# Shaping a minibinder for archaeal ribosomal protein uL13

A tryptophan lies in one of the helices of the target site, its broad ring sharing the surface with methionines, isoleucines and several arginines. The target is the archaeal form of uL13, a protein of the large ribosomal subunit, and the binder is a 67-residue miniprotein with three helices. Every structure and binding effect described here is computed, and none is measured.

Target sequence: MVDASHLGGMVNIDATDQIAGRLCSKVAKLILVGKRVTVVNAERALISGARNSVIRQWMERLEIASRVNPIYGPIHPRRPDTILRRMVRGMVPRRKPKGAAAMKRLRIYIGVPEEMKAMNFARFEDAQATRPIPVYITVKELSKNLGWSE

Starting binder: MSIKELAKELFKIARKFLKDPYNEYYKREAKRLLDEIFELYMETDTDDEIDDLVFKALIIYLIVQMF

Predicted complex (target, then binder):
């Protein structure tokens, strides 16, 4: 199979050990300038900040939102790929058609799809984890606490 | 304004938003502050403290999207 689009304009990213905020910022910039971006190993991206307090803050705020209006209860992302995608969306201008078109250029996966295992994936050098363990938690850990089952 | 200053204002508005999530003023102000924070984050150098603040902002963004 020959696909010329694989040879240009595509950026393939391994999210492993990448700080999620920095990763999403770089992805947002790329899709806004027209690049097609594929992110694999979304569950292995890292959340910076205090480990347990980050999880507690998210869970507490989601619980409060459910209590305010039960019909909107558990409408929140649980899957690692959806969580990262929504983080990127938060950094893309949502008012304009350019933002919607940019999001269509983005594909995010849990793990590495079988058909992509032979591909090369890069990492953003300045999104690599900078602090020693145990400062980070993975998006996988966050997802499991939000109710995701593999 | 810096990301630290914007984040301080965002957290104040977010607390009010959570008490009254259908108040359009708090919702609009939260969205405005989030846009400014994320724009600056993409344009400037960052550090661990800024990364932590931006993650908290991302959590608030996800919650605001629910209403």
């Amino acid at each position: 199979m020959v696909d010329a689009s694989h040879l240009g304009g595509m950026v393939n990213i391994d999210a492993t050990d990448q700080i999620a905020g920095r990763l999403c910022s770089k992805v947002a910039k790329l899709i806004l300038v027209g690049k097609r971006v594929t992110v694999v190993n979304a569950e292995r991206a890292l959340i910076s900040g205090a480990r347990n307090s980050v999880i507690r803050q998210w869970m507490e705020r989601l619980e409060i939102a459910s209590r305010v209006n039960p019909i909107y209860g558990p409408i929140h992302p649980r899957r690692p790929d959806t969580i990262l995608r929504r983080m990127v969306r938060g950094m893309v201008p949502r008012r304009k058609p350019k933002g919607a078109a940019a999001m269509k250029r983005l594909r995010i996966y849990i793990g590495v799809p079988e058909e992509m295992k032979a591909m090369n994936f890069a990492r953003f050098e300045d999104a690599q984890a900078t602090r020693p363990i145990p400062v980070y938690i993975t998006v996988k850990e966050l997802s499991k606490n939000l109710g995701w089952s593999e | 304004m810096s990301i630290k200053e914007l984040a301080k204002e965002l957290f104040k508005i977010a607390r009010k938003f959570l008490k009254d999530p259908y108040n359009e003023y708090y919702k609009r102000e939260a969205k405005r502050l989030l846009d400014e924070i994320f724009e600056l984050y993409m344009e400037t150098d960052t550090d661990d403290e800024i990364d932590d603040l931006v993650f908290k902002a991302l959590i608030i963004y996800l919650i605001v999207q629910m209403f």

Each round changes the parent sequence, meaning the best design so far, and the changes carry forward only if the variant outranks it. Changed residues always belong to the binder.

## Round 1. What happens with Leu18 to Ala, Asp51 to Glu, Phe55 to Leu and Gln65 to Arg?

Leu18 rests against target Arg61, Asp51 forms a salt bridge with target Arg22, Phe55 meets target Ile47, and Gln65 grazes target Arg94. The variant ranks far lower, and no reliable binding position emerges. Shrinking two hydrophobic side chains may remove needed packing, though the four changes cannot be judged separately.

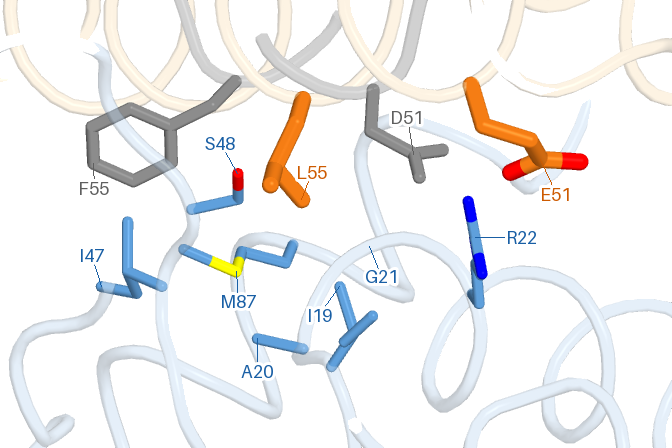
Phe55 to Leu and Asp51 to Glu near target Ile47 and Arg22, with old side chains gray, new ones orange and target residues blue. In every panel, a dashed line is a polar contact in that particular model; the text follows the consensus of the predictions, so the two can differ.

## Round 2. How does the binder respond to Asp35 to Glu and Ile63 to Phe?

Neither original residue has a steady partner on the target. Predicted affinity decreases. Glu35 reaches target Arg95 for a salt bridge, Phe63 finds no lasting contact, and binder Met66 slips off target Leu62. The new charge pair may not make up for that lost packing.

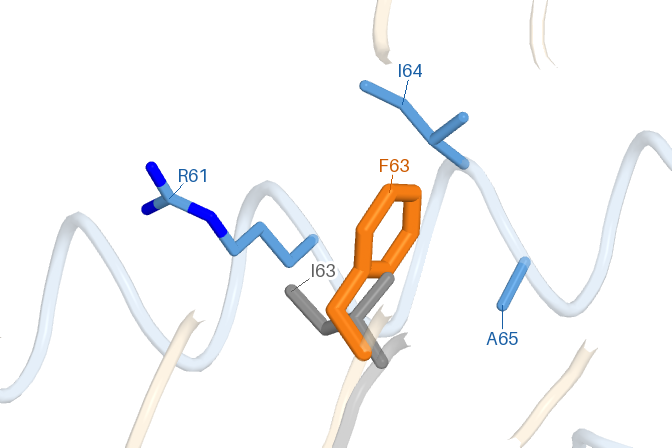
Ile63 to Phe beside target Arg61, Ile64 and Ala65.

## Round 3. What comes of Met42 to Phe, Leu58 to Tyr, Ile59 to Arg and Tyr61 to Gln?

Met42 lies against target Ser25, Ala28, Lys29 and Met91. Leu58 touches target Met87 and Met91, Ile59 target Trp58, and Tyr61 target Gly90. The modelled interface deteriorates sharply, leaving the binder without a dependable placement. Rigid rings and a new charge may fit poorly where aliphatic side chains cover a largely nonpolar surface.

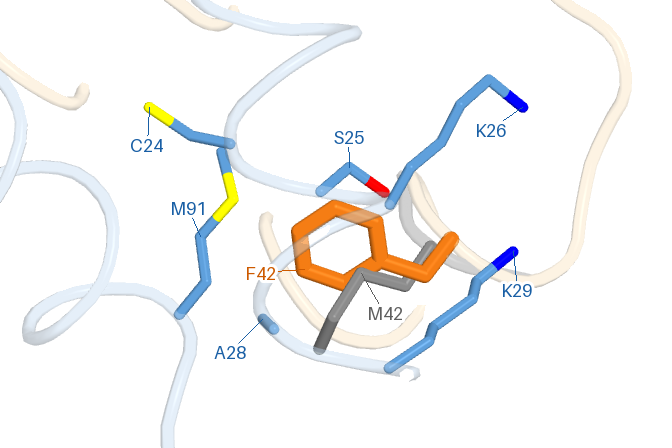
Met42 to Phe, overlaid on the parent's pose, near target Ser25, Ala28, Lys29 and Met91.

## Round 4. What is the effect of Asp51 to Asn with Met66 to Phe?

Asp51 pairs with target Arg22, while Met66, near the end of the third helix, contacts target Leu62 and His76. This design is far inferior by the score. The binder docks differently: Asn51 hydrogen-bonds to target Asn69 and Tyr72, and Phe66 settles on target Ile47, Val54, Gln57 and Trp58. Removing the charge may release an anchor while the new ring favors another patch.

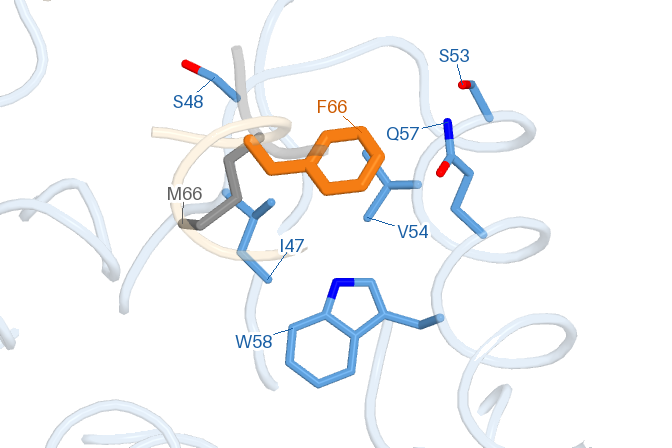
Met66 to Phe, with the old binder overlaid on the new pose, near target Ile47, Val54, Gln57 and Trp58.

## Round 5. How do Tyr41 to Glu, Asp51 to Met, Leu58 to Phe and Leu62 to Gln fare?

Tyr41 covers target Gly21, Arg22, Ser25 and Met91 and hydrogen-bonds to the Arg22 backbone. Asp51 holds that arginine's side chain, Leu58 meets target Met87 and Met91, and Leu62 leans on target Arg86. Predicted affinity decreases steeply, and the complex has no trustworthy arrangement. Disturbing both the ring and the acid around target Arg22 is a plausible cause.

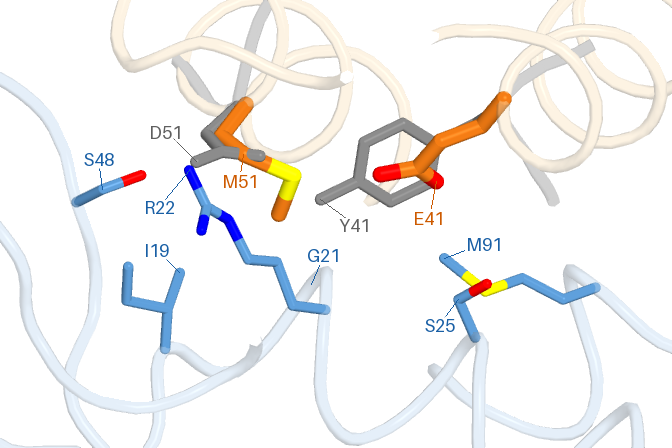
Tyr41 to Glu and Asp51 to Met, overlaid on the parent's pose, around target Gly21, Arg22 and Met91.

## Round 6. What follows from Lys31 to Asp and Asp48 to Glu?

Lys31 sits near the like charge of target Arg94. Asp48 makes salt bridges with target Arg22 and Arg131 and a hydrogen bond to target Thr130. The pair is predicted to diminish binding greatly. Asp31 engages target Arg86, Arg89 and Arg94, but the binder shifts, and Glu48 keeps only Arg131. Binder Tyr41 and Met42 lose hydrogen bonds, and binder Leu58 leaves target Met91. The new attraction may pull the helices out of register.

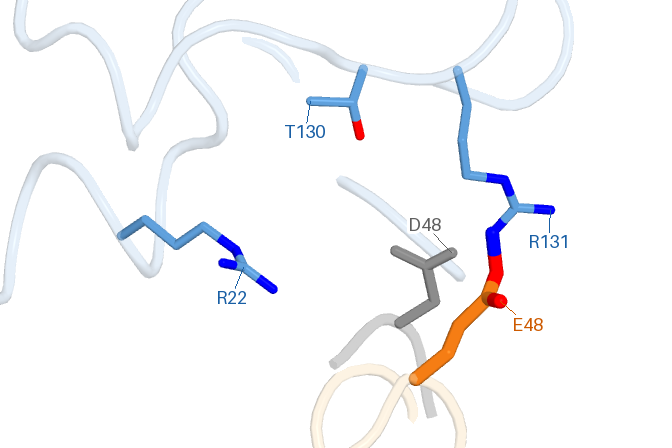
Asp48 to Glu among target Arg22, Thr130 and Arg131.

## Round 7. Where do Phe38 to Glu and Asp47 to Glu lead?

Phe38, in the second helix, lies on target Gly90 and Met91, and the loop residue Asp47 only brushes target Arg22. The design ranks much lower and cannot be placed with confidence. Position 38 is the likelier cause, since a carboxylate is costly to bury against methionine.

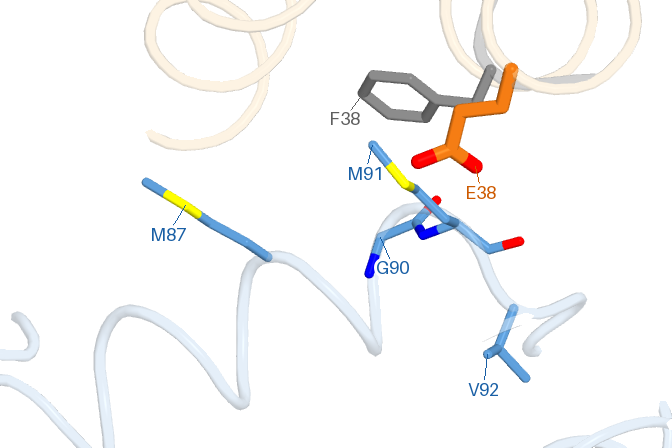
Phe38 to Glu, overlaid on the parent's pose, near target Gly90 and Met91.

## Round 8. What about Phe38 to Tyr, Asp48 to Ser, Asp51 to Asn and Leu58 to Gly?

Phe38 and Leu58 both contact target Met91, and both aspartates pair with target Arg22. The modelled interface deteriorates severely, with no convincing docked structure. Neutralizing both acids removes their attraction to the arginine, and glycine probably leaves a cavity and loosens the helix. The tyrosine's own effect is hidden among these.

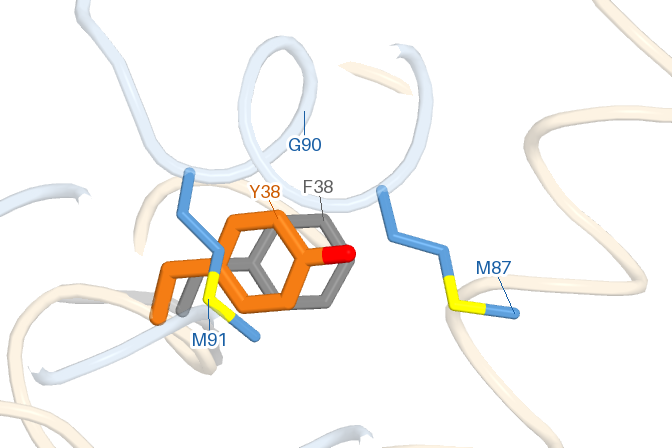
Phe38 to Tyr, overlaid on the parent's pose, beside target Met87, Gly90 and Met91.

## Round 9. What do Leu18 to Val and Asp51 to Ser do?

Leu18 reaches from the first helix to target Arg61, and Asp51 is paired with target Arg22. By the score the result is much inferior, and its binding position is uncertain. Both replacements are shorter, and serine is uncharged, so the binder may lose its hold at two separate points.

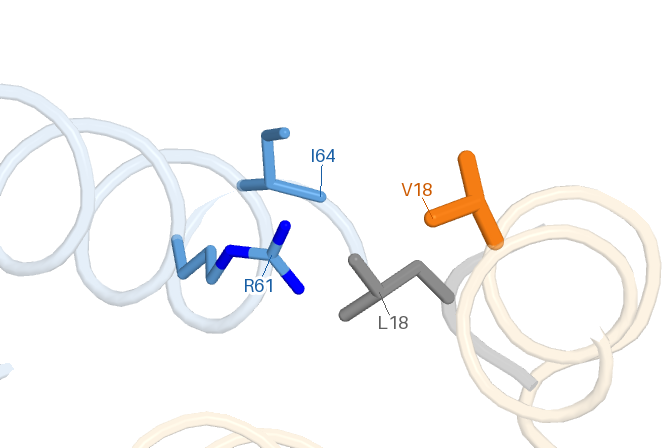
Leu18 to Val, overlaid on the parent's pose, near target Arg61 and Ile64.

## Round 10. How does Asp51 to Asn behave alongside Ile60 to Arg?

Asp51 has its salt bridge to target Arg22, whereas Ile60 has no steady target contact. A large decrease in predicted affinity follows, without a credible model of the complex. Asparagine keeps the shape of aspartate but drops its charge, and an added arginine may be repelled by this arginine-rich site.

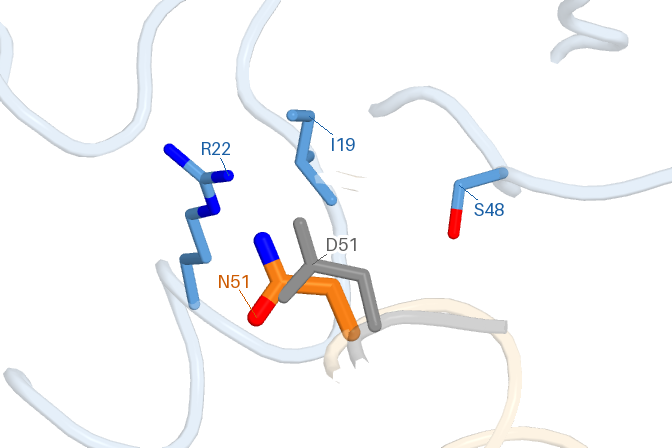
Asp51 to Asn, overlaid on the parent's pose, near target Ile19, Arg22 and Ser48.

## Round 11. What results from Asp52 to Gln, Leu58 to Phe, Tyr61 to Arg and Leu62 to Asn?

Asp52 hydrogen-bonds to target Ser48 and Gly49 and pairs with target Arg131. Leu58 touches target Met87 and Met91, Tyr61 target Gly90, and Leu62 target Arg86. The modelled interface improves, and this variant becomes the parent sequence.

Phe58 fits among target Trp58, Ile83, Arg86 and Met87, and Asn62 hydrogen-bonds to that arginine. Gln52 rests on target Ser48 and Gly49 without the salt bridge, while binder Arg61 stays on Gly90. A better-filled hydrophobic pocket with a polar rim could explain the gain, though no change is isolated. Phe58 also appeared in round 5, so its companions matter.

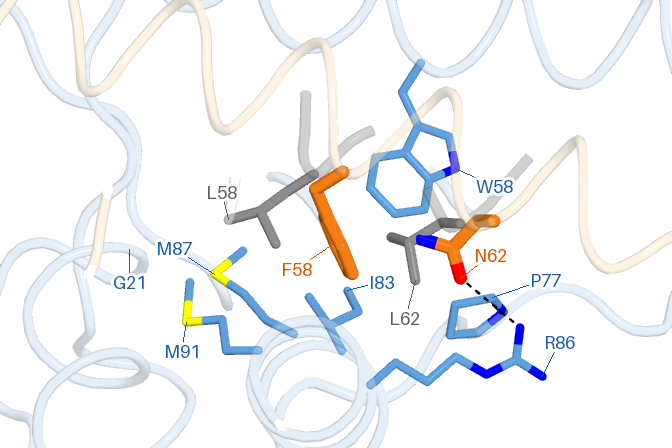
Leu58 to Phe and Leu62 to Asn by target Trp58, Ile83, Arg86 and Met87.

## Round 12. What happens with Asp35 to Lys and Asp51 to Glu?

Asp35 has no steady partner, and Asp51 now touches target Ile19 as well as Arg22. The variant ranks lower. Lys35 makes no lasting contact, and Glu51 preserves the salt bridge. Binder Tyr41 gains contact with target Arg22 but leaves Ser25, and binder Met42 leaves target Ser25 and Ala28. The longer acid may nudge the second helix aside, or the extra positive charge may be unfavorable.

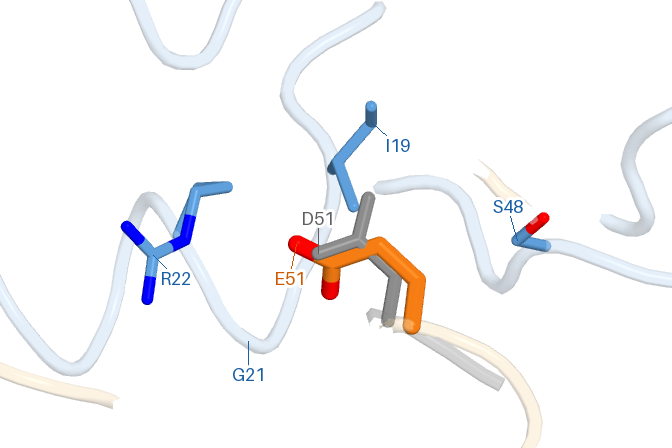
Asp51 to Glu next to target Ile19 and Arg22.

## Round 13. What is the effect of Ile59 to Ala and Met66 to Ala?

Ile59 lies across target Gln57, Trp58 and Arg61, and Met66 touches target Ala65. Together the changes are predicted to diminish binding drastically, and no clear docking arrangement remains. Alanine suits a helix, but its methyl group is probably too small to reach the opposing target helix.

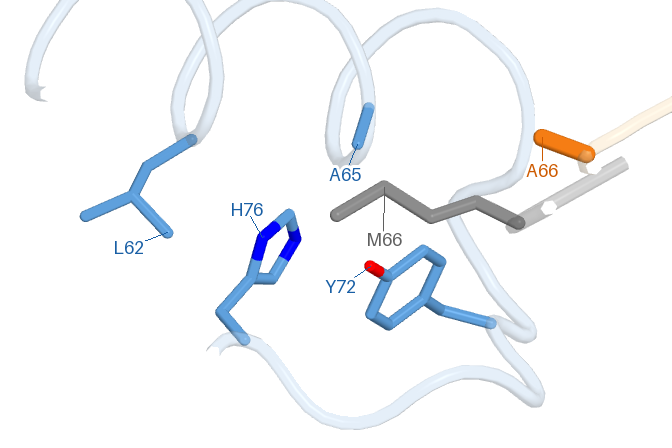
Met66 to Ala near target Leu62, Ala65, Tyr72 and His76.

## Round 14. How do Met42 to Ile, Asp51 to Gln, Arg61 to His and Phe67 to Leu fare?

Met42 spans target Ser25, Ala28, Lys29 and Met91, and Asp51 meets target Ile19 and Arg22. Binder Arg61 rests on target Gly90, and the terminal Phe67 on target Val68 and Asn69. The design is far inferior by the score, with an unreliable placement. The lost salt bridge may contribute, as may swapping flexible methionine for a branched side chain.

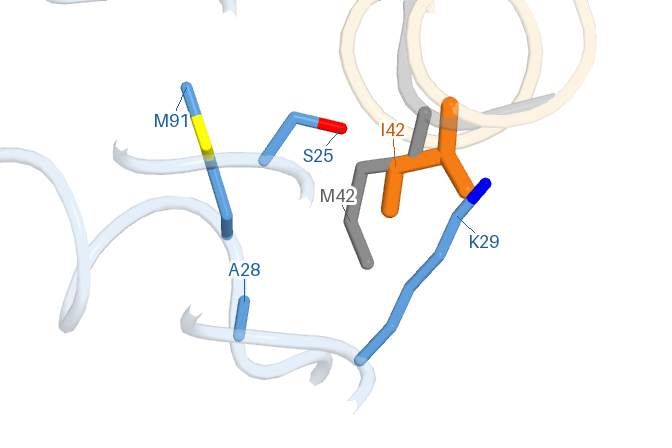
Met42 to Ile, overlaid on the parent's pose, near target Ser25, Ala28, Lys29 and Met91.

## Round 15. What comes of Leu18 to Glu and Ile63 to Phe?

In this parent, Leu18 contacts target Ile64 and Ile63 contacts target Arg61. Predicted affinity increases, and both changes enter the parent sequence.

Glu18 keeps touching target Ile64 and adds a salt bridge to target Arg61, while Phe63 spreads over target Arg61, Ile64 and Ala65. Binder Tyr22 gains target Val68 and Tyr72, and binder Phe55 reaches target Leu142, although a few other contacts lapse. The acid and ring seem to suit arginine's charged tip and nonpolar stem. Phe63 found no partner in round 2, so its fit probably depends on the surrounding sequence.

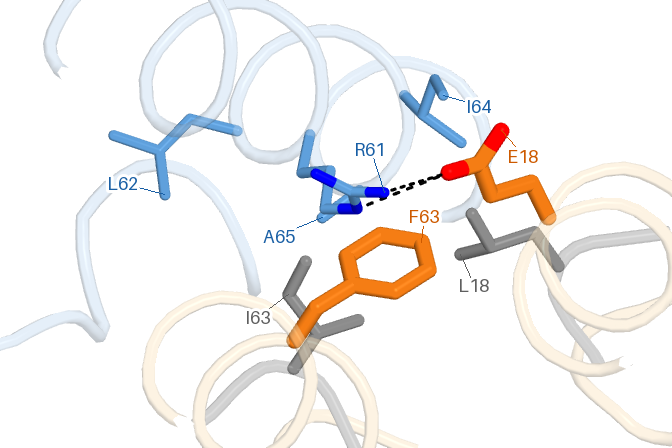
Ile63 to Phe and Leu18 to Glu around target Arg61, Ile64 and Ala65.

## Round 16. What do Asp35 to Ala and Lys56 to Asp do?

Asp35 still has no steady contact, and Lys56 lies against target Gln57. The ranking is essentially unchanged, so the parent sequence stays. Ala35 remains without a partner, Asp56 hydrogen-bonds to target Gln57, and binder Arg61 moves its hydrogen bond from the backbone of target Gly90 to that of Arg86. These exchanges may simply balance out.

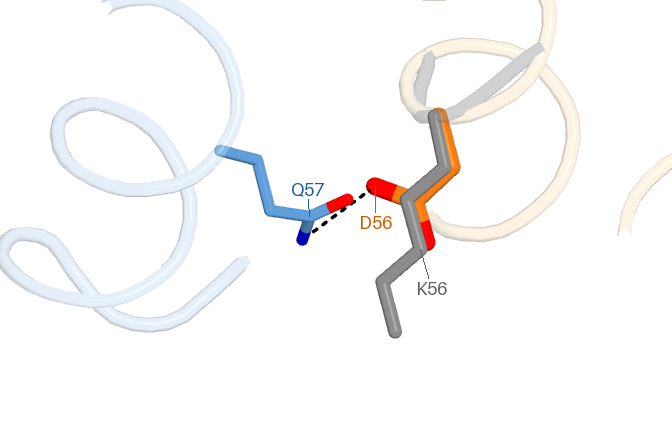
Lys56 to Asp beside target Gln57.

## Round 17. How does the binder respond to Phe55 to Tyr and Phe58 to Trp?

Phe55 nestles among target Ile47, Val54, Trp58, Met87 and Leu142, and Phe58 among target Trp58, Ile83, Arg86 and Met87. The modelled interface deteriorates. Tyr55 hydrogen-bonds to the backbone of target Val54 but loses Trp58, Met87 and Leu142. The new tryptophan loses target Arg86, and binder Met66 leaves target His76. These larger, more polar rings probably fit the pocket less closely.

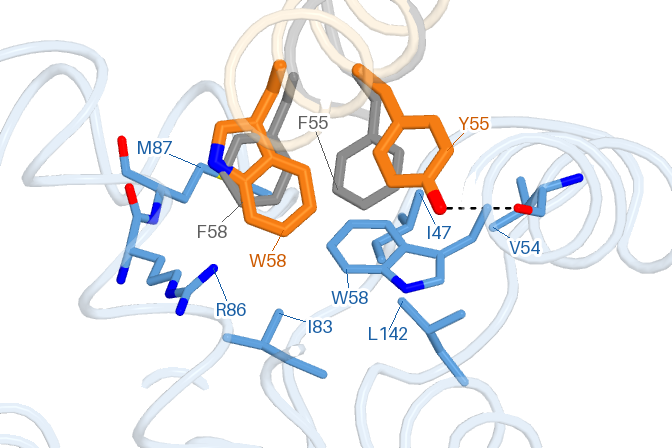
Phe55 to Tyr and Phe58 to Trp among target Ile47, Val54, Trp58, Ile83 and Met87.

## Round 18. What follows from Asp48 to Ala and Asp51 to Ser?

Both aspartates, at the start of the third helix, form salt bridges with target Arg22, and Asp51 also touches target Ile19. The variant ranks lower. Ala48 and Ser51 merely skim the target, binder Thr46 loses target Arg22, and binder Asp45 comes near the like charge of target Asp126. Leaving the arginine without its acidic partners is the likely cost.

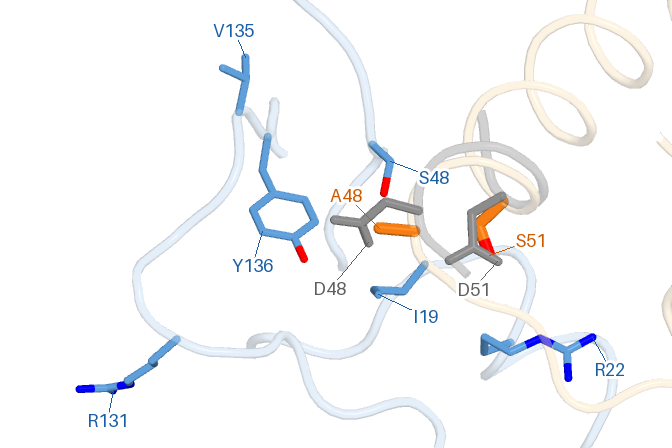
Asp48 to Ala and Asp51 to Ser near target Ile19, Arg22 and Ser48.

## What does this target want from a binder?

The best design comes from round 15 and combines Leu18 to Glu, Asp52 to Gln, Leu58 to Phe, Tyr61 to Arg, Leu62 to Asn and Ile63 to Phe. It ranks far higher than the start, and its interface is predicted with confidence.

Final binder: MSIKELAKELFKIARKFEKDPYNEYYKREAKRLLDEIFELYMETDTDDEIDQLVFKAFIIRNFVQMF

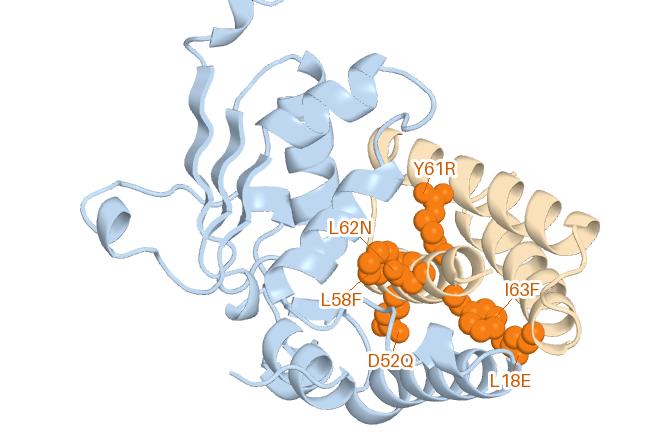
The final complex, with the target pale blue, the binder pale orange and side chains that differ from the start as orange spheres.

The predictions favor a hydrophobic center on the binder's third helix, with Phe55, Phe58 and Ile59 around target Trp58 and the two rings reaching target Met87. Binder Phe63, Met66 and Phe67 extend this surface along the target helix. From the second helix, Phe38, Tyr41 and Met42 cover target Met91.

Around that center, the favored design matches target arginines with polar partners: binder Asp48 and Asp51 for Arg22, Glu18 for Arg61, and Asn62 for Arg86. Every variant that replaces Asp51 ranks lower, although each carries other changes too.

The predictions argue against shrinking the hydrophobic side chains of the third helix, putting charge on the Met91 patch, enlarging both central phenylalanines, or neutralizing the acids at target Arg22. An added salt bridge appears worthwhile only when the binder keeps its central packing in place.